Engineer: The target is a STAS/SEC14 domain-containing protein from Colwelliaceae.

Target sequence: MRWEVDMNRHGKITFTWENDLFISKVEGPFNELGLAYYSSEIKKSVISKDFKQWRRIEVWDEESIASPETLNIGKELYDWCKNNGCVLEAIVLSTHLQKHIVKDIFKSKIEIFQNITEAKAWLSAHTDKSVTKNEN

Starting minibinder: MSERTVRLARRVIRELSGRLPEGVTPEEAVELAREAARRAEDAIEAFSLIDAFNMYLQSKGLLSPESNERLQEAARRVARAVREEERRQ

The two are predicted to dock like this:
């Protein structure tokens, strides 16, 4: 039953759009059910907005942790976003373990920040460069 | 994740997967997951074990609201421990 599946999800993601900027707050810890559910909800939102190019920020709370297997869902979402118009992504992390996990899974493909202000500044500085570079 | 942690996670998952389809009660599986998580040396191994149990029980329709709450509590304990350790540094 649907309510039983909802009760079995661990973790929570809330998100909003500021024009073409997708901002999510990630509150863990997650199990596979939880991250799969929110991954699906994010994809639905991206499809609904239908931006040709968009950007995202993820803000992880201090307890946003999951197994490597569950975090592979996050990696698949990252790849899906790239294939569906996401041109820049920033992540705001709180702990050394989170930084280790993200670097291990994403290598050097994602920019890591300590707060949302720095992440937004970086996105603003690189939006024009990304557009200009892609047009060449 | 350390090589030792990876080996422990693989061993525990293999042993538990082989037992769970063959009559392990949901309550027994939850307690095995919590015990394994307490013995794990780092947070990654602990989360791997808890998540493997959670997903297996869910896929078989054996996850009760009580068992799910106990697994979530175990995961939150691990996350809290990580947070507290990071604050000491």
């Amino acid at each position: 039953m649907r309510w039983e599946v909802d009760m079995n999800r661990h973790g929570k993601i809330t998100f909003t759009w500021e024009n073409d900027l997708f901002i999510s707050k990630v509150e863990g810890p997650f199990n596979e059910l939880g991250l799969a559910y929110y991954s699906s909800e994010i994809k639905k939102s991206v499809i609904s907005k239908d931006f040709k190019q968009w950007r995202r920020i993820e803000v992880w709370d201090e307890e946003s942790i999951a197994s490597p297997e569950t975090l592979n869902i996050g990696k698949e979402l990252y790849d899906w976003c790239k294939n569906n118009g996401c041109v820049l992504e920033a992540i705001v992390l709180s702990t050394h373990l989170q930084k280790h996990i993200v670097k291990d899974i994403f290598k050097s493909k994602i920019e890591i920040f300590q707060n949302i202000t720095e992440a937004k500044a970086w996105l603003s500085a690189h939006t024009d460069k990304s557009v200009t570079k892609n047009e060449n | 994740m350390s090589e030792r942690t990876v080996r422990l996670a693989r061993r525990v998952i293999r042993e538990l997967s082989g037992r769970l389809p063959e009559g392990v009660t949901p309550e027994e599986a939850v307690e095995l997951a919590r015990e394994a998580a307490r013995r794990a040396e780092d947070a990654i191994e602990a989360f791997s074990l808890i998540d493997a149990f959670n997903m297996y029980l869910q896929s078989k329709g054996l996850l009760s609201p009580e068992s799910n709450e106990r697994l979530q509590e175990a995961a939150r304990r691990v996350a809290r421990a990580v947070r507290e350790e990071e604050r000491r540094q």

Analyst: All structures and binding outcomes here are computed predictions, not measurements.

Engineer: The first trial changes binder Arg80 to His, in helix 4. What happens?

Analyst: It scores below the start, which remains the working design. Arg80 only grazes target Glu63, and the variant has no reliable pose. Losing a positive charge near that acid may matter.

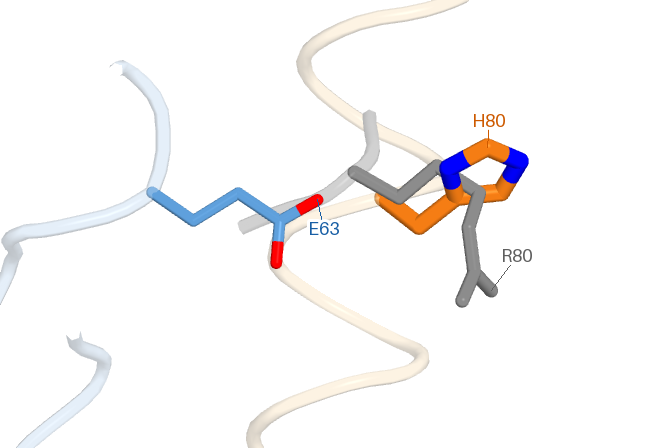
Arg80 to His overlaid on the earlier pose, with the old side chain gray, the new one orange and target Glu63 blue. Here and below, any dashes link polar atoms that lie close in one sampled model; only those that persist from model to model count as bonds in the text.

Engineer: What about Phe47 to Leu, Ala79 to Trp and Glu86 to Asp?

Analyst: A predicted loss. Phe47 lies against target Pro29 and Ile65 through Ser67, Ala79 against target Pro29 and Glu63, and Glu86 hydrogen-bonds to target His96 and Leu97. Tryptophan may crowd the interface or aspartate fall short, but their effects cannot be separated.

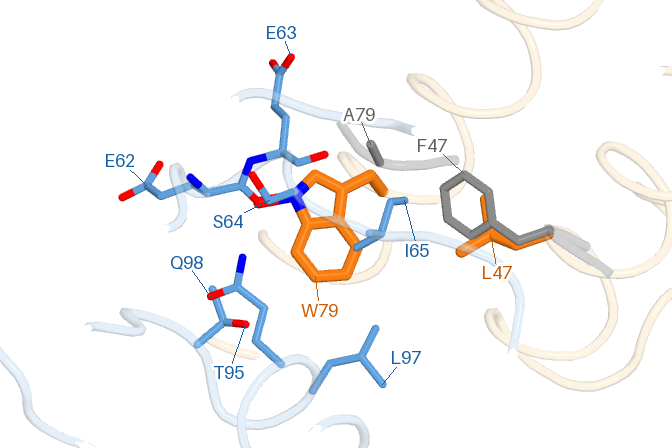
Ala79 to Trp and Phe47 to Leu, with target Glu63, Ile65 and Leu97.

Engineer: And Arg80 to Val?

Analyst: The calculation disfavors it. Like histidine, valine lacks arginine's reach and dependable charge, though the marginal contact with target Glu63 explains little.

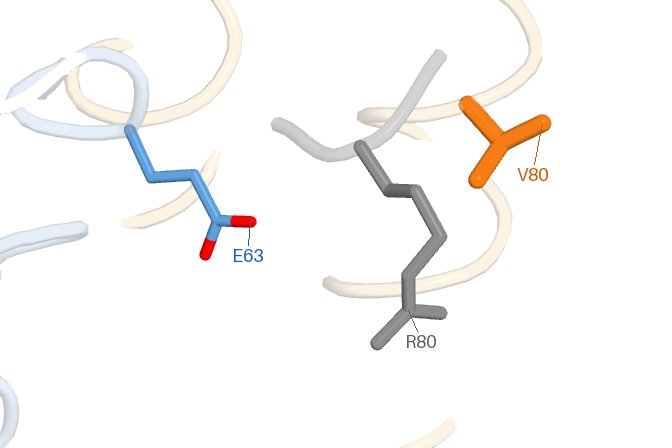
Arg80 to Val, overlaid near target Glu63.

Engineer: How does Asp51 to Asn fare, in helix 3?

Analyst: The predicted effect is negative. Asp51 hydrogen-bonds to target Ser67, Thr70 and the Glu32 backbone. Although Glu32 is also acidic, a carboxylate may accept those bonds better than an amide.

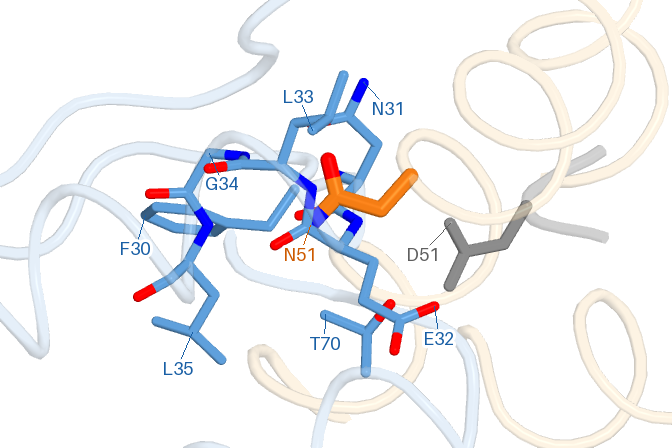
Asp51 to Asn, overlaid near target Asn31, Glu32 and Thr70.

Engineer: Suppose we combine Phe47 to Ile, Ser48 to His and Ala74 to Leu.

Analyst: A large predicted gain, and this becomes the working design. Ile47 keeps the packing on target Ile65 through Ser67 but gives up Pro29. His48 rests against target Ser67 and Pro68, which serine only brushed, while position 74 has no persistent target contact before or after.

Elsewhere, binder Arg4 gains a salt bridge to target Glu69 and binder Thr5 a hydrogen bond to target Glu32, while binder Glu86 loses its bond to the target's His96 side chain. A compact, branched isoleucine may seat helix 3 better, but no edit earns the credit alone.

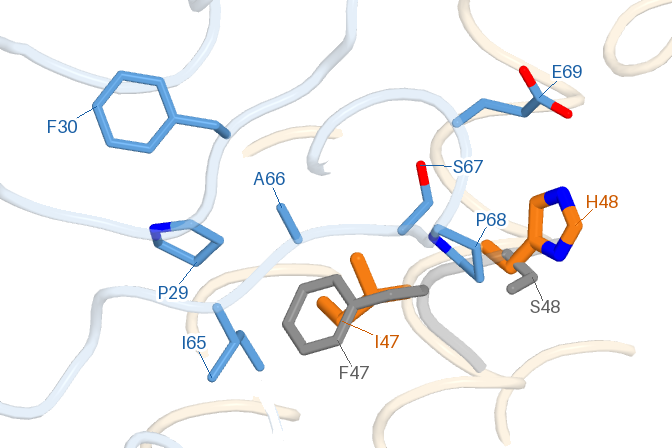
Phe47 to Ile and Ser48 to His, with target Pro29 and Ile65 through Glu69.

Engineer: From there, Asn54 to Gln with Glu86 to Asn?

Analyst: That scores far below the working design. Asn54 hydrogen-bonds to target Asn31, and Glu86 to the target backbone at His96 and Leu97. Changing side-chain length could misalign either site.

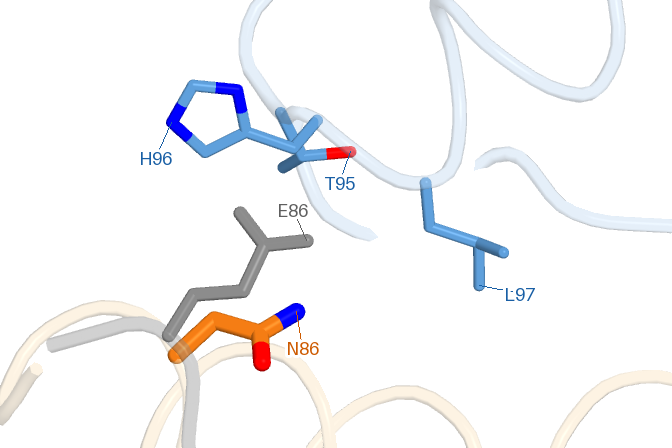
Glu86 to Asn, overlaid near target Thr95, His96 and Leu97.

Engineer: What of Ile47 to His with Glu86 to Asp?

Analyst: It is strongly disfavored by the calculation. Histidine brings polarity to where Ile47 meets target Ile65 and Ala66, and aspartate keeps Glu86's charge with less reach. Either could be responsible.

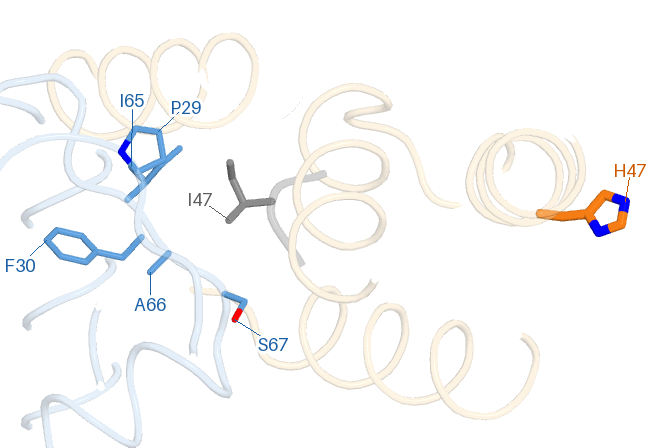
Ile47 to His, overlaid near target Ile65, Ala66 and Ser67.

Engineer: Ala79 to Lys on its own?

Analyst: A large predicted loss. Ala79 fits against target Glu63 and Ile65. Lysine would complement the acid, but there is probably too little room.

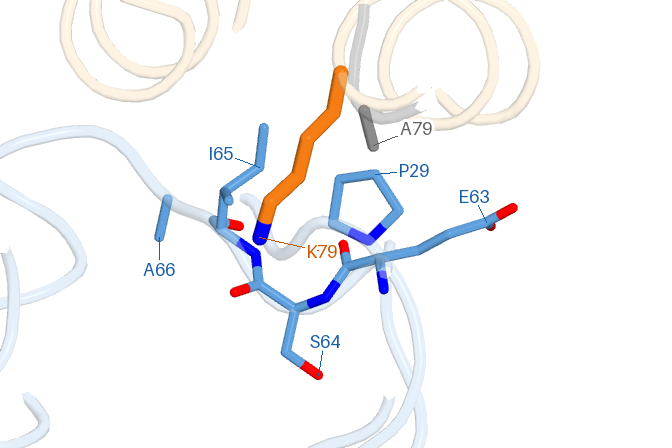
Ala79 to Lys, overlaid near target Glu63 and Ile65.

Engineer: What does Gln58 to Tyr do, in helix 3?

Analyst: Its predicted effect is strongly negative. Gln58 hydrogen-bonds to target Asn8 and leans on target Leu33. A rigid ring may be unable to follow that flexible amide.

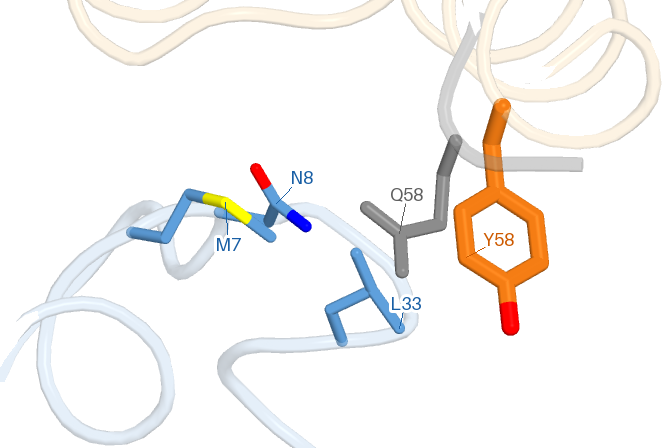
Gln58 to Tyr, overlaid near target Asn8 and Leu33.

Engineer: And Ala75 to Ser with Glu86 to Arg?

Analyst: The pair scores far below the working design. Serine adds a hydroxyl where Ala75 meets the target's nonpolar Pro29, and arginine reverses the charge facing the target backbone at His96 and Leu97. Both are plausible costs.

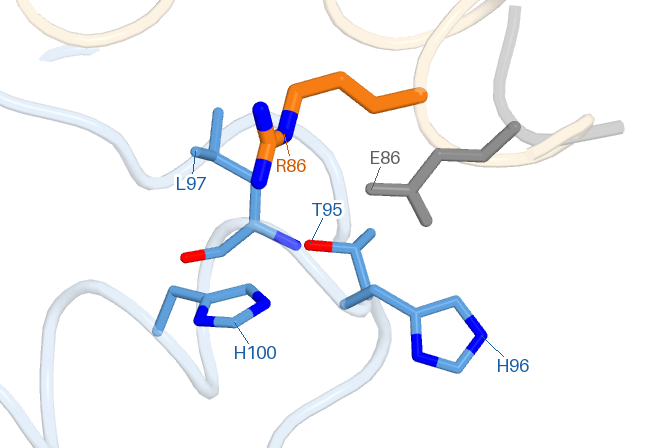
Glu86 to Arg, overlaid near target Thr95, His96 and Leu97.

Engineer: How about Asn54 to Tyr and Leu71 to Ile?

Analyst: The calculation heavily disfavors them. Tyrosine may disrupt Asn54's bond to target Asn31. Leu71 hardly reaches target His10, but isoleucine's branching could disturb the binder's own helix.

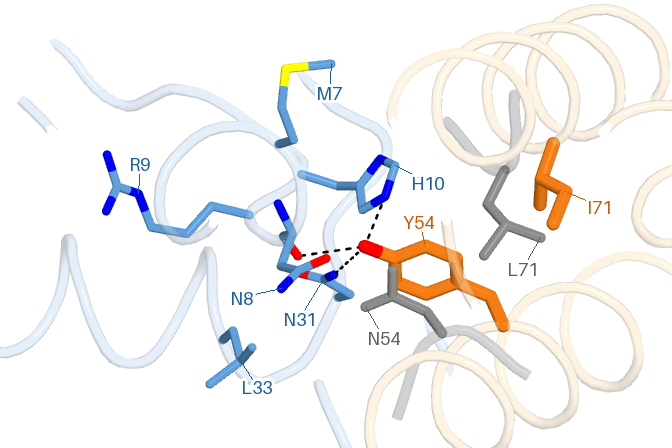
Asn54 to Tyr and Leu71 to Ile, with target His10 and Asn31.

Engineer: Take His48 to Ser, Asp51 to Asn and Gln72 to Tyr together.

Analyst: The predicted loss is large. His48 contacts target Ser67 and Pro68, Asp51 bonds to target Ser67 and Thr70, and Gln72 touches target His10. Asn51 is a suspect, given its earlier loss, but this trial alone cannot assign blame.

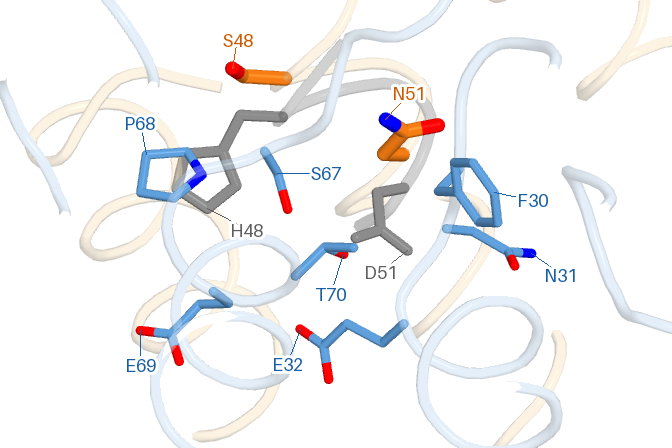
Asp51 to Asn and His48 to Ser, overlaid near target Ser67, Pro68 and Thr70.

Engineer: What about Met1 to Lys, His48 to Leu and Glu86 to His?

Analyst: They score far below the working design. Met1 only skims the target, and leucine removes the ring beside target Pro68. Histidine may fail to replace Glu86's bonds to the target backbone, but without a trustworthy pose the cause stays open.

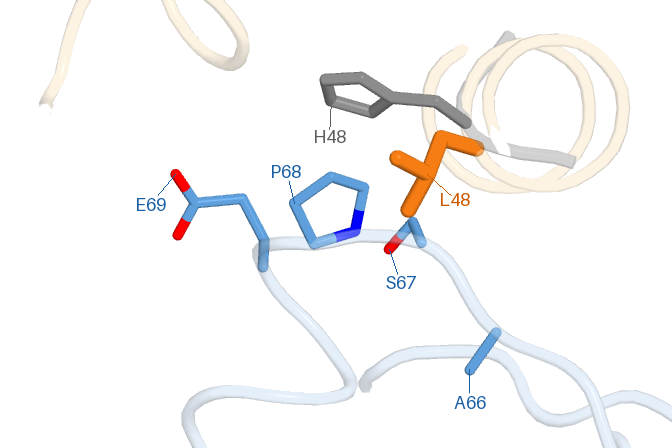
His48 to Leu, overlaid near target Ser67 and Pro68.

Engineer: And His48 to Ser with Gln72 to Tyr?

Analyst: This scores above the working design and replaces it. Tyr72 keeps the contact with target His10 and adds Pro29, plausibly because its broad face suits those rings. Ser48 makes only glancing contact. Binder Arg76 gains a salt bridge to target Glu63, while the Arg4 and Thr5 links disappear.

The earlier triple edit differs only by Asp51 to Asn, so that edit accounts for its large predicted loss.

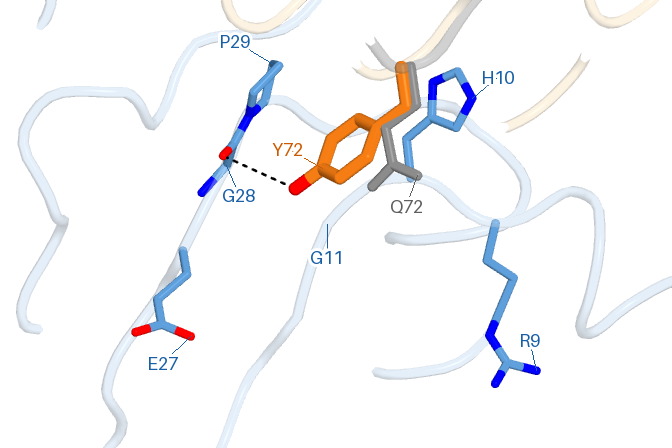
Gln72 to Tyr, with target His10, Gly28 and Pro29.

Engineer: Next, Tyr72 to Leu and Val78 to Thr?

Analyst: The predicted effect is strongly negative. Leucine removes the aromatic face against target His10 and Pro29, and threonine adds polarity where Val78 brushes target Ile65. Either may weaken packing.

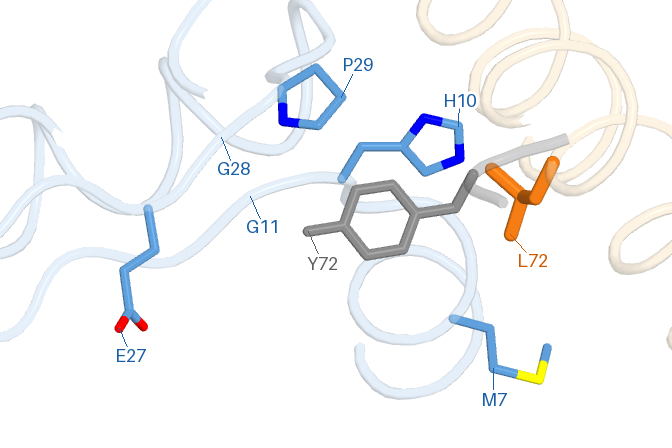
Tyr72 to Leu, overlaid near target His10 and Pro29.

Engineer: Pro65 to Ile, Leu71 to Ser and Tyr72 to Phe?

Analyst: A large predicted loss. Pro65 sits against target Met7, and Leu71, scarcely touching the target, may support the binder's fold. Phenylalanine keeps Tyr72's ring, but the accompanying edits hide whether the hydroxyl matters.

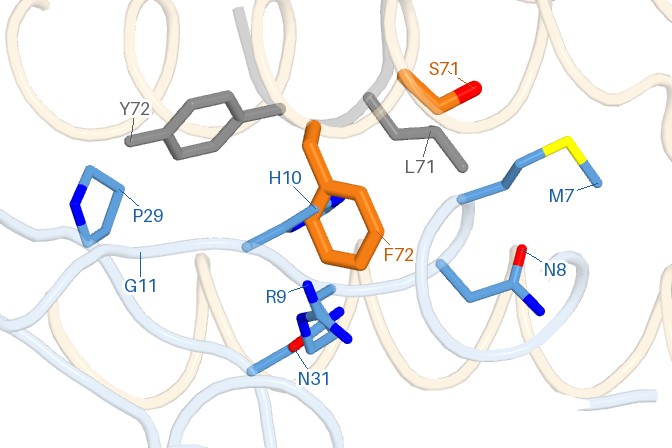
Tyr72 to Phe and Leu71 to Ser, overlaid near target His10 and Pro29.

Engineer: What does Arg83 to Leu do, in helix 4?

Analyst: It is favored by the calculation and joins the working design. Leu83 still lies against target Glu62, but arginine's salt bridges to target Glu62 and Glu63 are gone. The binder's Arg4 and Thr5 links return, and its Pro65 leaves target Met7. Perhaps those bridges barely repay the cost of shedding water; the local contacts alone do not explain the gain.

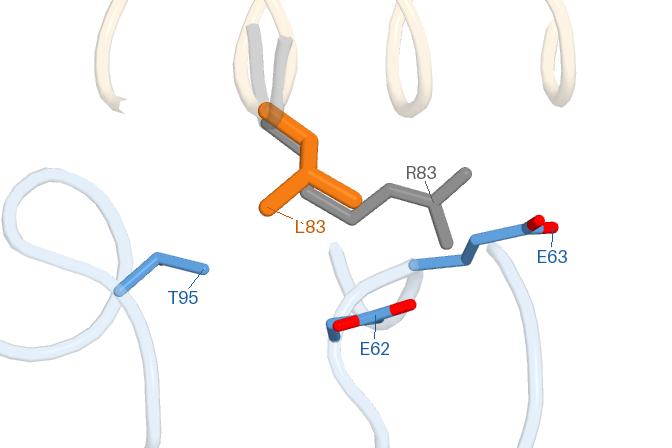
Arg83 to Leu, with target Glu62, Glu63 and Thr95.

Engineer: And Arg4 to Glu, Asn68 to Phe and Arg80 to Gln?

Analyst: That scores far below the working design. Arg4 and Arg80 form salt bridges with target Glu69 and Glu63 respectively, and Asn68 hydrogen-bonds to target His10 and the Met7 backbone. Reversing a charge, removing another and replacing the amide could each contribute.

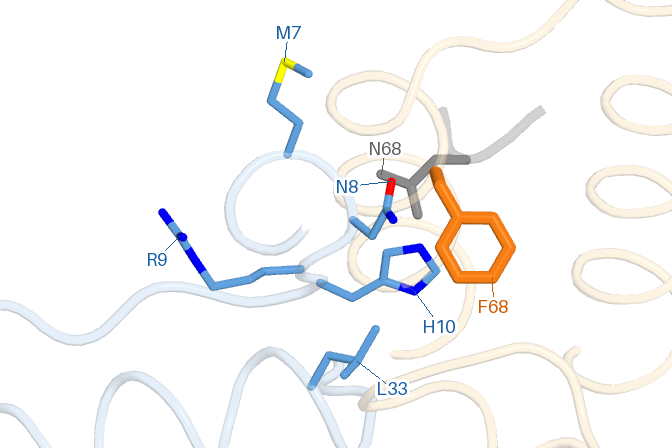
Asn68 to Phe, overlaid near target Met7, Asn8 and His10.

Engineer: Which design is best overall?

Analyst: The one carrying Phe47 to Ile, Gln72 to Tyr, Ala74 to Leu and Arg83 to Leu, with Ser48 restored. It scores far above the start, and its interface is confidently predicted.

Final sequence: MSERTVRLARRVIRELSGRLPEGVTPEEAVELAREAARRAEDAIEAISLIDAFNMYLQSKGLLSPESNERLYELARRVARAVLEEERRQ

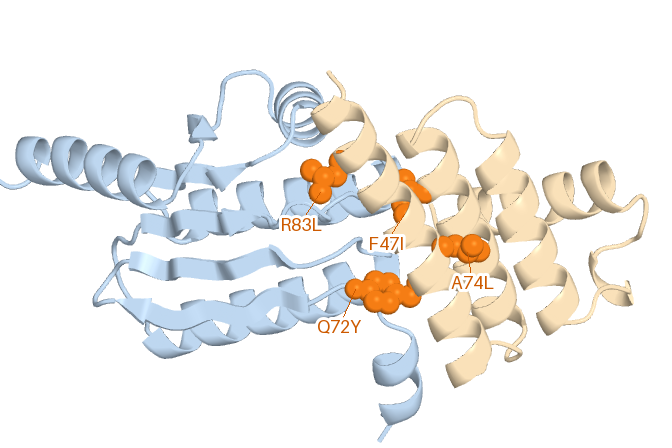
The final complex, with the target pale blue, the binder pale orange and side chains that differ from the start as orange spheres.

Engineer: What does this target want from a binder?

Analyst: The predictions favor an interface carried by helices 3 and 4. In helix 3, hydrophobic Ile44 meets target Pro68, Leu97 and Ile101, and Ile47 covers target Ile65 through Ser67. Isolated edits support a carboxylate at binder position 51, by target Ser67, and glutamine over tyrosine at 58.

In helix 4, they support a small residue at 79 and arginine at 80, both by target Glu63, yet leucine at 83, beside target Glu62. A nearby acid does not always call for a positive charge.

Combined edits suggest, less firmly, tyrosine at 72 against target His10 and Pro29, short amides at 54 and 68 for target Asn31 and His10, and glutamate at 86 for the target backbone at His96 and Leu97. The predictions argue against neutralizing binder Asp51, crowding position 79, or trading the hydrogen-bonding amides for bulky rings.